Side-chain changes in a minibinder against a DUF4176 protein

The target is a DUF4176 domain-containing protein from Eubacteriales: MENQFLPIGTVVRLKESTADVMIAGYLPINPSQPNYVWDYSGFKYPIGYVDNNEVYCFDGEQIEEIQAIGYQDKEQLAFAAELEEMAEEVRIEAQMDDVEYPDETEEEEK

The starting binder has 83 residues: SNVVNAVVYRDKDGDESKVQFQLFQSEEEIRSLSRETALQILRIMLVMYRRLAGNPDISLDEFAEKQRKKSPQFKALYDVVYN

Computed backbone of the complex, before any changes:
């Protein structure tokens, strides 16, 4: 594997967990932490999507074991390369605190 | 259950409607977000959209207008930022 992003359909086990998770999306944010962009979102294996309460967010470094790698072809490899470049830009945007937001304040929280 | 996820499909026809984002939150949960958080979500989605849809010049306002038509959840997100 030459790129950082694993293909969708990859099944992993996360550190400190006994359950497997299937990778289903990239670069998610949790609105409770809007400045932090995760590597992956996923669903509990083998059940798949159940509801919004069963969606996992995690980073590649939280993966303890890869159970199976999803389908990879030239299209997936090109997309993963785009994700790597886009991830840097997305994370920079998420961390923008130099008053580039209209009406930004440090105290606006819900 | 407060996860925003980018679900992205490549557009064989060059049609921007093939690049999609998924909001897992309900309309009610989205309407409870601060304006700052909702704007942040839109800005992050815009970064991805510009690259993946091949539309680098679309403004945030134009992008938000397009997204609000996609679902009640996106309309809620739009309303938090603009109304």
């Amino acid at each position: 594997m030459e790129n950082q992003f694993l293909p969708i359909g990859t099944v992993v086990r996360l550190k400190e967990s006994t359950a497997d998770v299937m990778i289903a999306g990239y670069l998610p944010i949790n609105p409770s932490q809007p400045n932090y962009v995760w590597d992956y979102s996923g669903f509990k294996y083998p059940i798949g999507y159940v509801d919004n309460n069963e969606v996992y967010c995690f980073d590649g470094e939280q993966i303890e074991e890869i159970q199976a790698i999803g389908y990879q072809d030239k299209e997936q490899l090109a997309f993963a390369a785009e994700l790597e470049e886009m991830a840097e830009e997305v994370r920079i945007e998420a961390q923008m605190d130099d008053v580039e937001y209209p009406d930004e304040t440090e105290e606006e929280e819900k | 259950s407060n996860v925003v996820n980018a679900v992205v499909y490549r557009d064989k026809d060059g049609d921007e409607s093939k690049v999609q984002f998924q909001l897992f939150q309900s309309e009610e949960e989205i309407r409870s977000l601060s304006r700052e958080t909702a704007l942040q979500i839109l800005r992050i989605m815009l970064v991805m959209y510009r690259r993946l849809a091949g539309n680098p010049d679309i403004s945030l306002d134009e992008f938000a207008e397009k997204q609000r038509k996609k679902s009640p959840q996106f309309k809620a997100l739009y309303d938090v930022v603009y109304n």

Nothing here is measured in the laboratory, and every structure and outcome is a computed prediction.

The first mutant combines Arg10Gln and Ile41Tyr. Binder Arg10 rests on target Phe79 and forms a salt bridge with Glu82, while Ile41, in helix 2, meets target Ile29. In the modelled complex, the pair reduces affinity. Both new side chains only graze the target, and the lost charge pair or the bulk of tyrosine could be responsible.

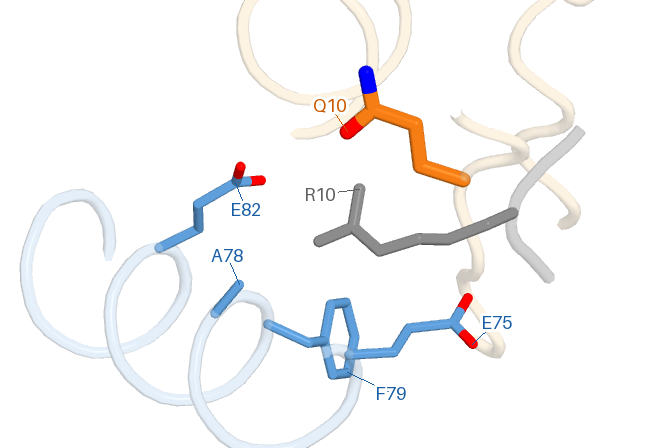
Arg10Gln near target Phe79 and Glu82, with the old side chain in gray, the new one in orange and target residues in blue. Throughout, dashed lines are the polar contacts of just the one model drawn; the text follows the consensus of the predictions, so the two can differ.

Ala6Ile and Val47Ala alter a strand residue that skims target Tyr26 and a helix 2 valine seated on target Glu89, Val90 and Glu93. This mutant's predicted binding is far weaker than that of the working design, still the starting sequence. Ile6 gains no contact and Ala47 hardly reaches the target helix, suggesting that alanine is too small here.

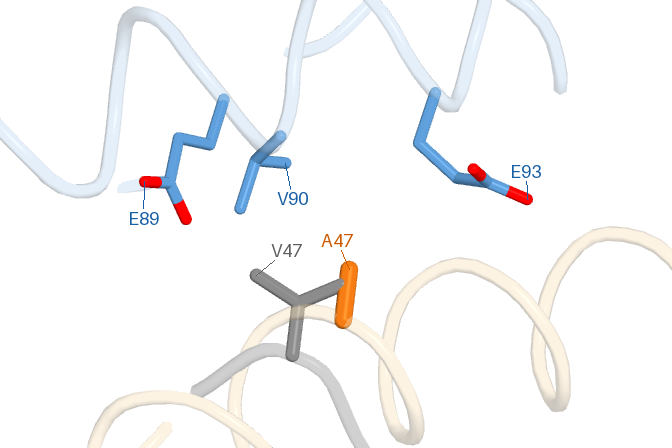
Val47Ala opposite target Glu89, Val90 and Glu93.

Val3Ala, Ser34Asn, Arg43Lys and Leu52Lys come together. Val3, in the binder's N-terminal loop, lies against target Val55 and Cys57, and Ser34 has no stable partner. In helix 2, Arg43 meets target Glu93, and Leu52 meets target Phe79 and Met86. The set is predicted to weaken binding greatly. Lys52 pairs with target Glu82, but this apparently cannot offset the packing lost at Ala3 and Lys43.

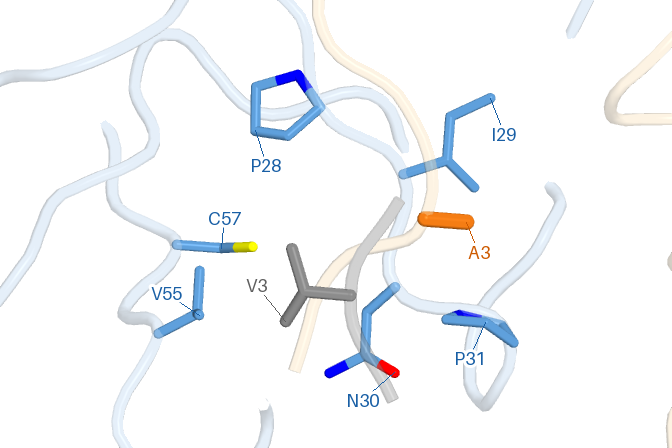
Val3Ala with target Ile29, Pro31, Val55 and Cys57.

Thr37Met and Ile41Val replace helix 2 residues that touch target Pro31 and Ile29, respectively. Against the working design, this mutant is expected to be the weaker binder. Met37 moves to target Ser32, while Val41 keeps its partner. Leaving the proline may matter, although the two changes are not separated.

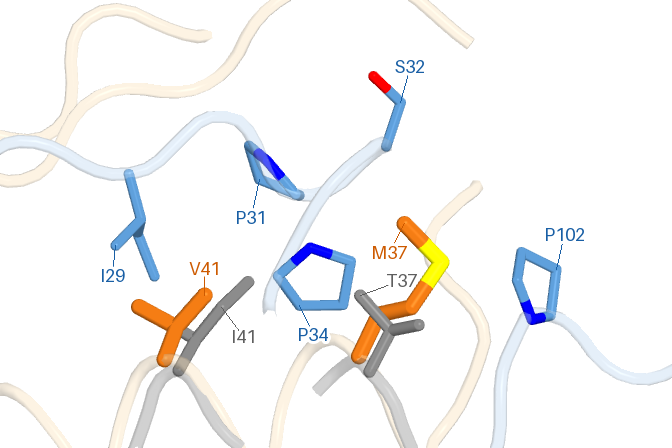
Thr37Met and Ile41Val beside target Ile29, Pro31 and Ser32.

The next mutant carries Phe24Tyr, Ser34Pro, Arg35Glu and Leu52Pro. Binder loop residue Phe24 sits among target Phe43, Tyr49, Asn52 and Val55. Ser34 is unengaged, Arg35 brushes target Pro102, and Leu52 covers target Phe79 and Met86. Introducing these changes is predicted to lower binding sharply. The binder shifts, with Tyr24 keeping most of the ring's contacts and Glu35 pairing with target Lys110. Proline in helix 2 is a plausible cause, since it cannot donate a helical hydrogen bond.

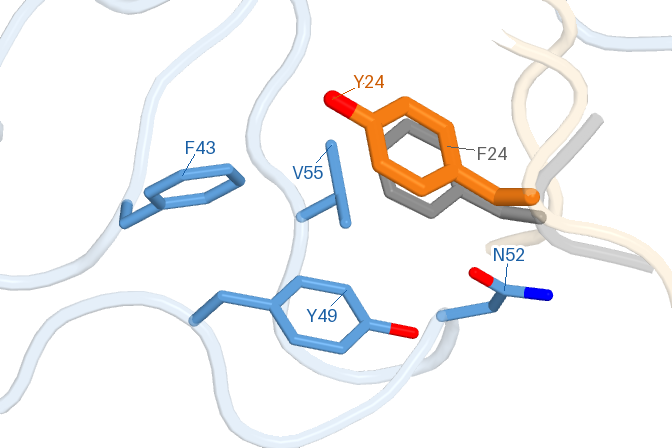
Phe24Tyr among target Phe43, Tyr49, Asn52 and Val55.

Ser1Asp and Val47Thr replace a serine hydrogen-bonded to target Asn53 and the valine facing the target helix. The combination is computed to be affinity-reducing. Asp1 loses the hydrogen bond, and Thr47 holds target Glu89 and Val90 but releases Glu93. Threonine matches valine in size, so its polarity may contribute.

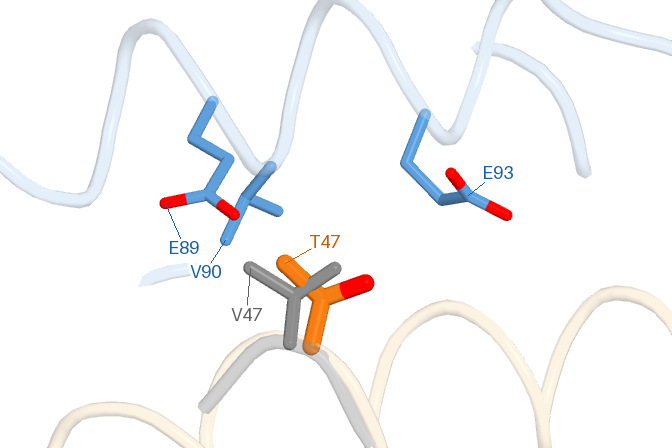
Val47Thr against target Glu89, Val90 and Glu93.

Gln25Leu and Glu36Ala affect a loop residue lying on target Pro31 and a helix 2 residue with no lasting contact. Predicted binding is stronger than that of the working design, which this mutant replaces. Leu25 stays on the proline, whose nonpolar ring may suit leucine better, although binder Leu52 leaves target Phe79. The contacts alone do not explain the gain.

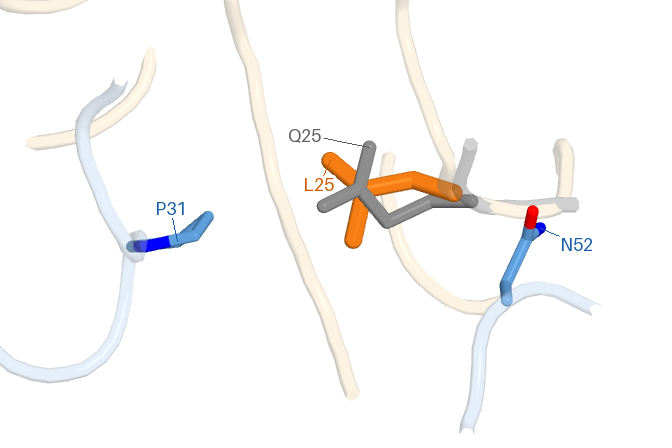
Gln25Leu near target Pro31 and Asn52.

Ser1Arg and Arg43His follow. Binder Ser1 now makes only glancing contacts, whereas Arg43 forms salt bridges with target Glu93 and Asp98. The calculation predicts weakened binding. Arg1 gains a backbone hydrogen bond to target Val55, but His43 loses the salt bridges, probably because histidine is short and mostly uncharged.

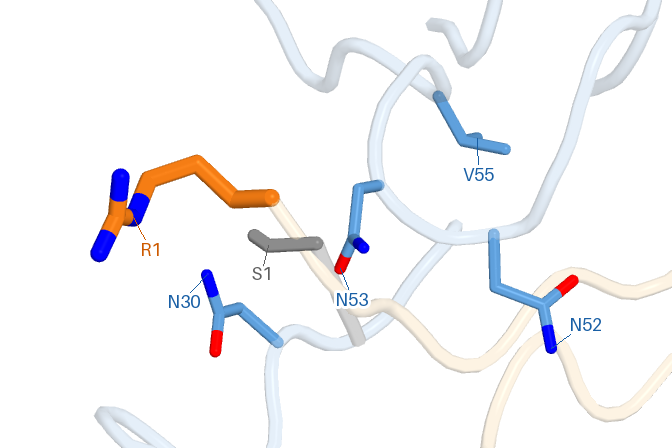
Ser1Arg with target Asn30, Asn52, Asn53 and Val55.

Asn2Ser and Val8Trp change a loop residue loosely adjoining target Ile29 to Pro31 and a strand residue touching target Phe79. This mutant is expected to bind about as well as the working design, and it is not kept. Both positions retain their contacts, so the larger tryptophan seems to be accommodated without finding another partner.

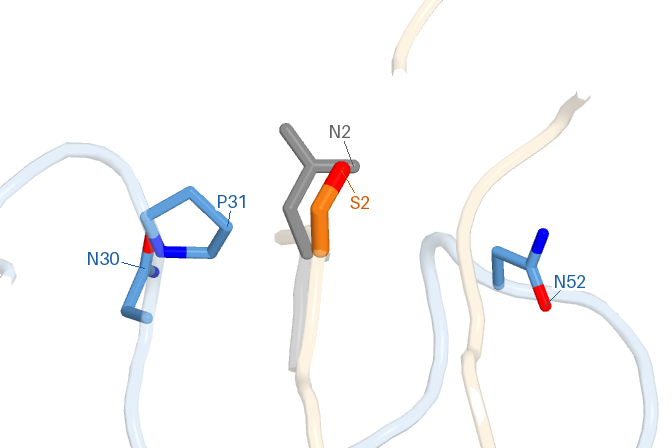
Asn2Ser beside target Asn30, Pro31 and Asn52.

Another mutant joins Leu25Thr, Ser26Leu, Val47Met and Arg51Lys. Leu25 lies on target Pro31, Ser26 skims target Asn52, and Val47 faces the target helix, where binder Arg51 bridges target Glu85 and Glu89. Introducing the set is predicted to lower binding substantially. Met47 and Leu26 preserve the old contacts, but Thr25 loosens from the proline and Lys51 loses target Glu85. Arginine's broader charged group may be better at spanning neighbouring glutamates.

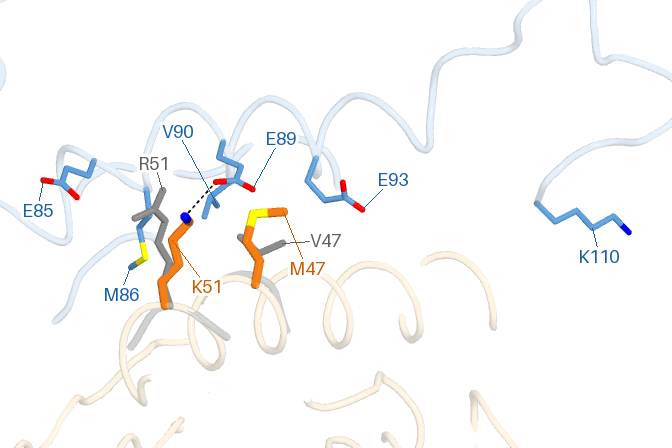
Arg51Lys and Val47Met along target Glu85, Met86, Glu89, Val90 and Glu93.

Val4Ile, Leu23Tyr, Ala36Glu and Gln40Lys come next. Binder Val4 pairs its backbone with that of target Ile29, while Leu23 and Ala36 of the binder lack stable partners. Gln40, in helix 2, touches target Pro34 and bonds to the backbone of Ala94. In the modelled complex these changes enhance affinity, and all enter the working design, restoring the original Glu36. Ile4 keeps the backbone pairing, Tyr23 is unengaged, and Glu36 lies near the like charge of target Asp98. Lys40 adds hydrogen bonds to target Asn35 and the Met96 backbone. An amine suits the carbonyls at the end of a helix, making it a likely contributor, though it is not tested alone.

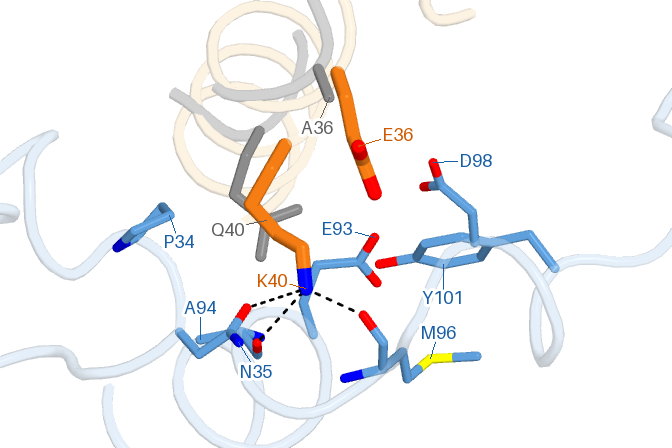
Gln40Lys and Ala36Glu near target Pro34, Asn35, Ala94, Met96 and Asp98.

Phe24Glu and Phe74Met replace the ring lying on target Phe43, Tyr49, Asn52 and Val55, and a helix 4 residue with no regular target contact. Predicted binding is far weaker than that of the working design. Glu24 keeps only a backbone hydrogen bond to target Asn52. Leaving the aromatic patch uncovered is probably costly, and Met74 may also disturb the binder's fold.

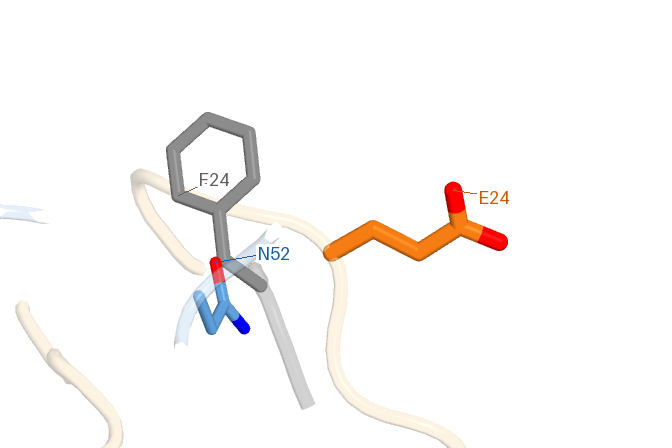
Phe24Glu near target Asn52, with the old binder superimposed on the new pose.

Asn2Phe, Val3Tyr, Phe24Ser and Lys40His are applied together. Asn2 grazes the target, Val3 fits against target Pro28, Val55 and Cys57, Phe24 covers the aromatic patch, and Lys40 bonds to target Asn35, Ala94 and Met96. The set is predicted to weaken binding severely. Phe2 settles on target Asn30 and Pro31, but Tyr3 leaves the valine's site, Ser24 vacates the patch, and His40 loses target Asn35 and Met96 while bonding to the Pro34 backbone. Several losses probably add up.

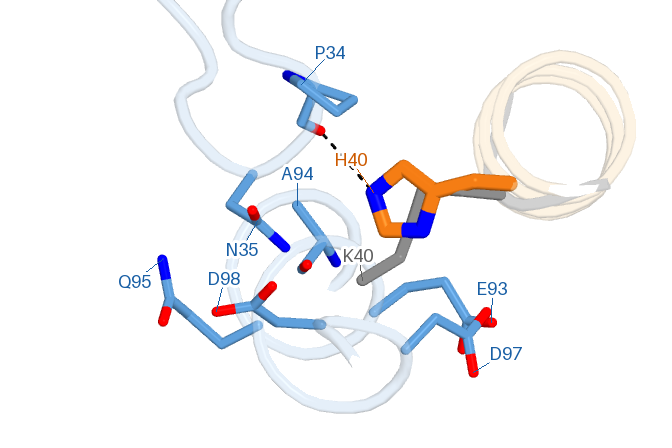
Lys40His with target Pro34, Asn35, Ala94 and Asp97.

Asn2Pro, Ile4Leu, Ile44Val and Leu52Val form the following mutant. Asn2 is loosely engaged and Ile4 bonds to target Ile29. In helix 2, Ile44 nestles among target Ile29, Val37, Val90, Glu93 and Ala94, and Leu52 touches target Met86. Against the working design, this is expected to be the weaker binder. The loop positions change little, but Val44 loses target Val37 and Glu93, and Val52 scarcely reaches its partner. The valines may simply be too short.

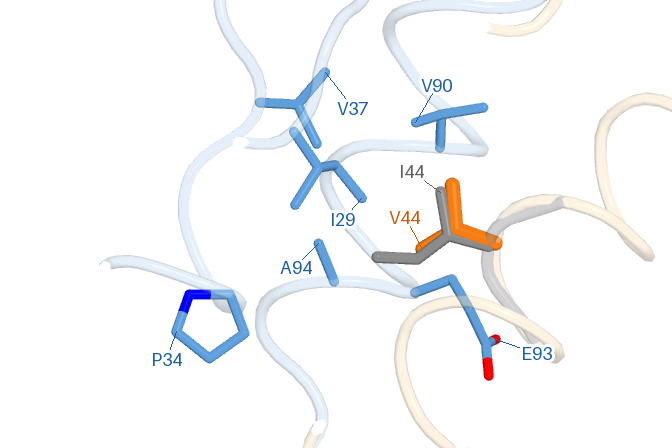
Ile44Val among target Ile29, Val37, Val90, Glu93 and Ala94.

Val3Phe and Ile4Pro replace the valine on target Pro28, Val55 and Cys57 and its neighbour bonded to target Ile29. Introducing them is predicted to lower binding greatly. Phe3 turns toward the target loop from Pro28 to Pro31, and Pro4 loses the backbone bond. The ring is probably too large for the valine's site, and proline has no amide hydrogen to donate.

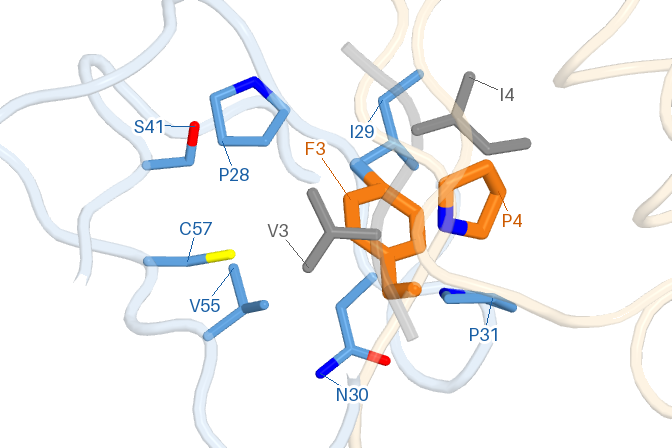
Val3Phe and Ile4Pro with target Pro28, Ile29, Pro31, Val55 and Cys57.

Ser17Pro and Phe24Glu alter a loop serine with no stable partner and the ring on the target's aromatic patch. In the modelled complex the pair enhances affinity, and it is kept. Glu24 again retains only its backbone bond, but the binder shifts. Its Tyr23 now covers target Phe43, Tyr49, Asn52 and Val55 and bonds to Ser41, while binder Val3 and Asn5 gain hydrogen bonds to target Asn52 and Tyr26, respectively. One ring apparently stands in for the other. Pro17 may favor this arrangement, although the earlier Phe24Glu mutant also differs in carrying Phe74Met.

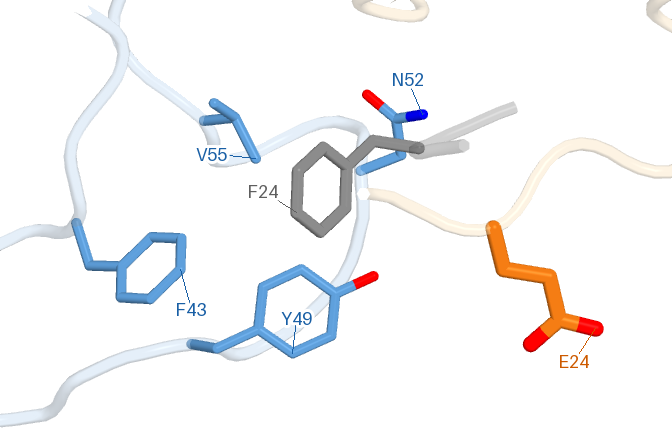
Phe24Glu with target Phe43, Tyr49, Asn52 and Val55.

This mutant is the best design overall and is predicted to bind far better than the start, with a confidently modelled interface. It carries Val4Ile, Ser17Pro, Leu23Tyr, Phe24Glu, Gln25Leu and Gln40Lys: SNVINAVVYRDKDGDEPKVQFQYELSEEEIRSLSRETALKILRIMLVMYRRLAGNPDISLDEFAEKQRKKSPQFKALYDVVYN

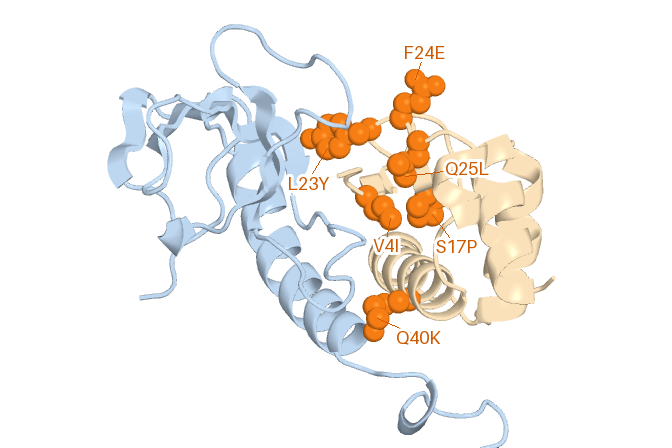
The final complex, with the target in pale blue, the binder in pale orange and side chains that differ from the start as orange spheres.

Because every mutant combines changes, the preferences at single positions remain inferences. The predictions favor an N-terminal loop with a compact valine at position 3 against target Val55 and Cys57, and a backbone at position 4 able to bond with target Ile29. They also favor an aromatic ring over target Phe43 and Tyr49, supplied by binder position 24 or, in the shifted pose, 23. Along binder helix 2, they favor nonpolar Ile44, Val47 and Met48 against the target helix, flanked by Lys40 for the target's backbone carbonyls and by Arg43 and Arg51 for its acidic side chains. They argue against alanine or a large ring at binder position 3, proline at 4 or 52, smaller or more polar residues in the nonpolar stretch of helix 2, replacing Arg43 or Arg51, and leaving the target's aromatic patch bare.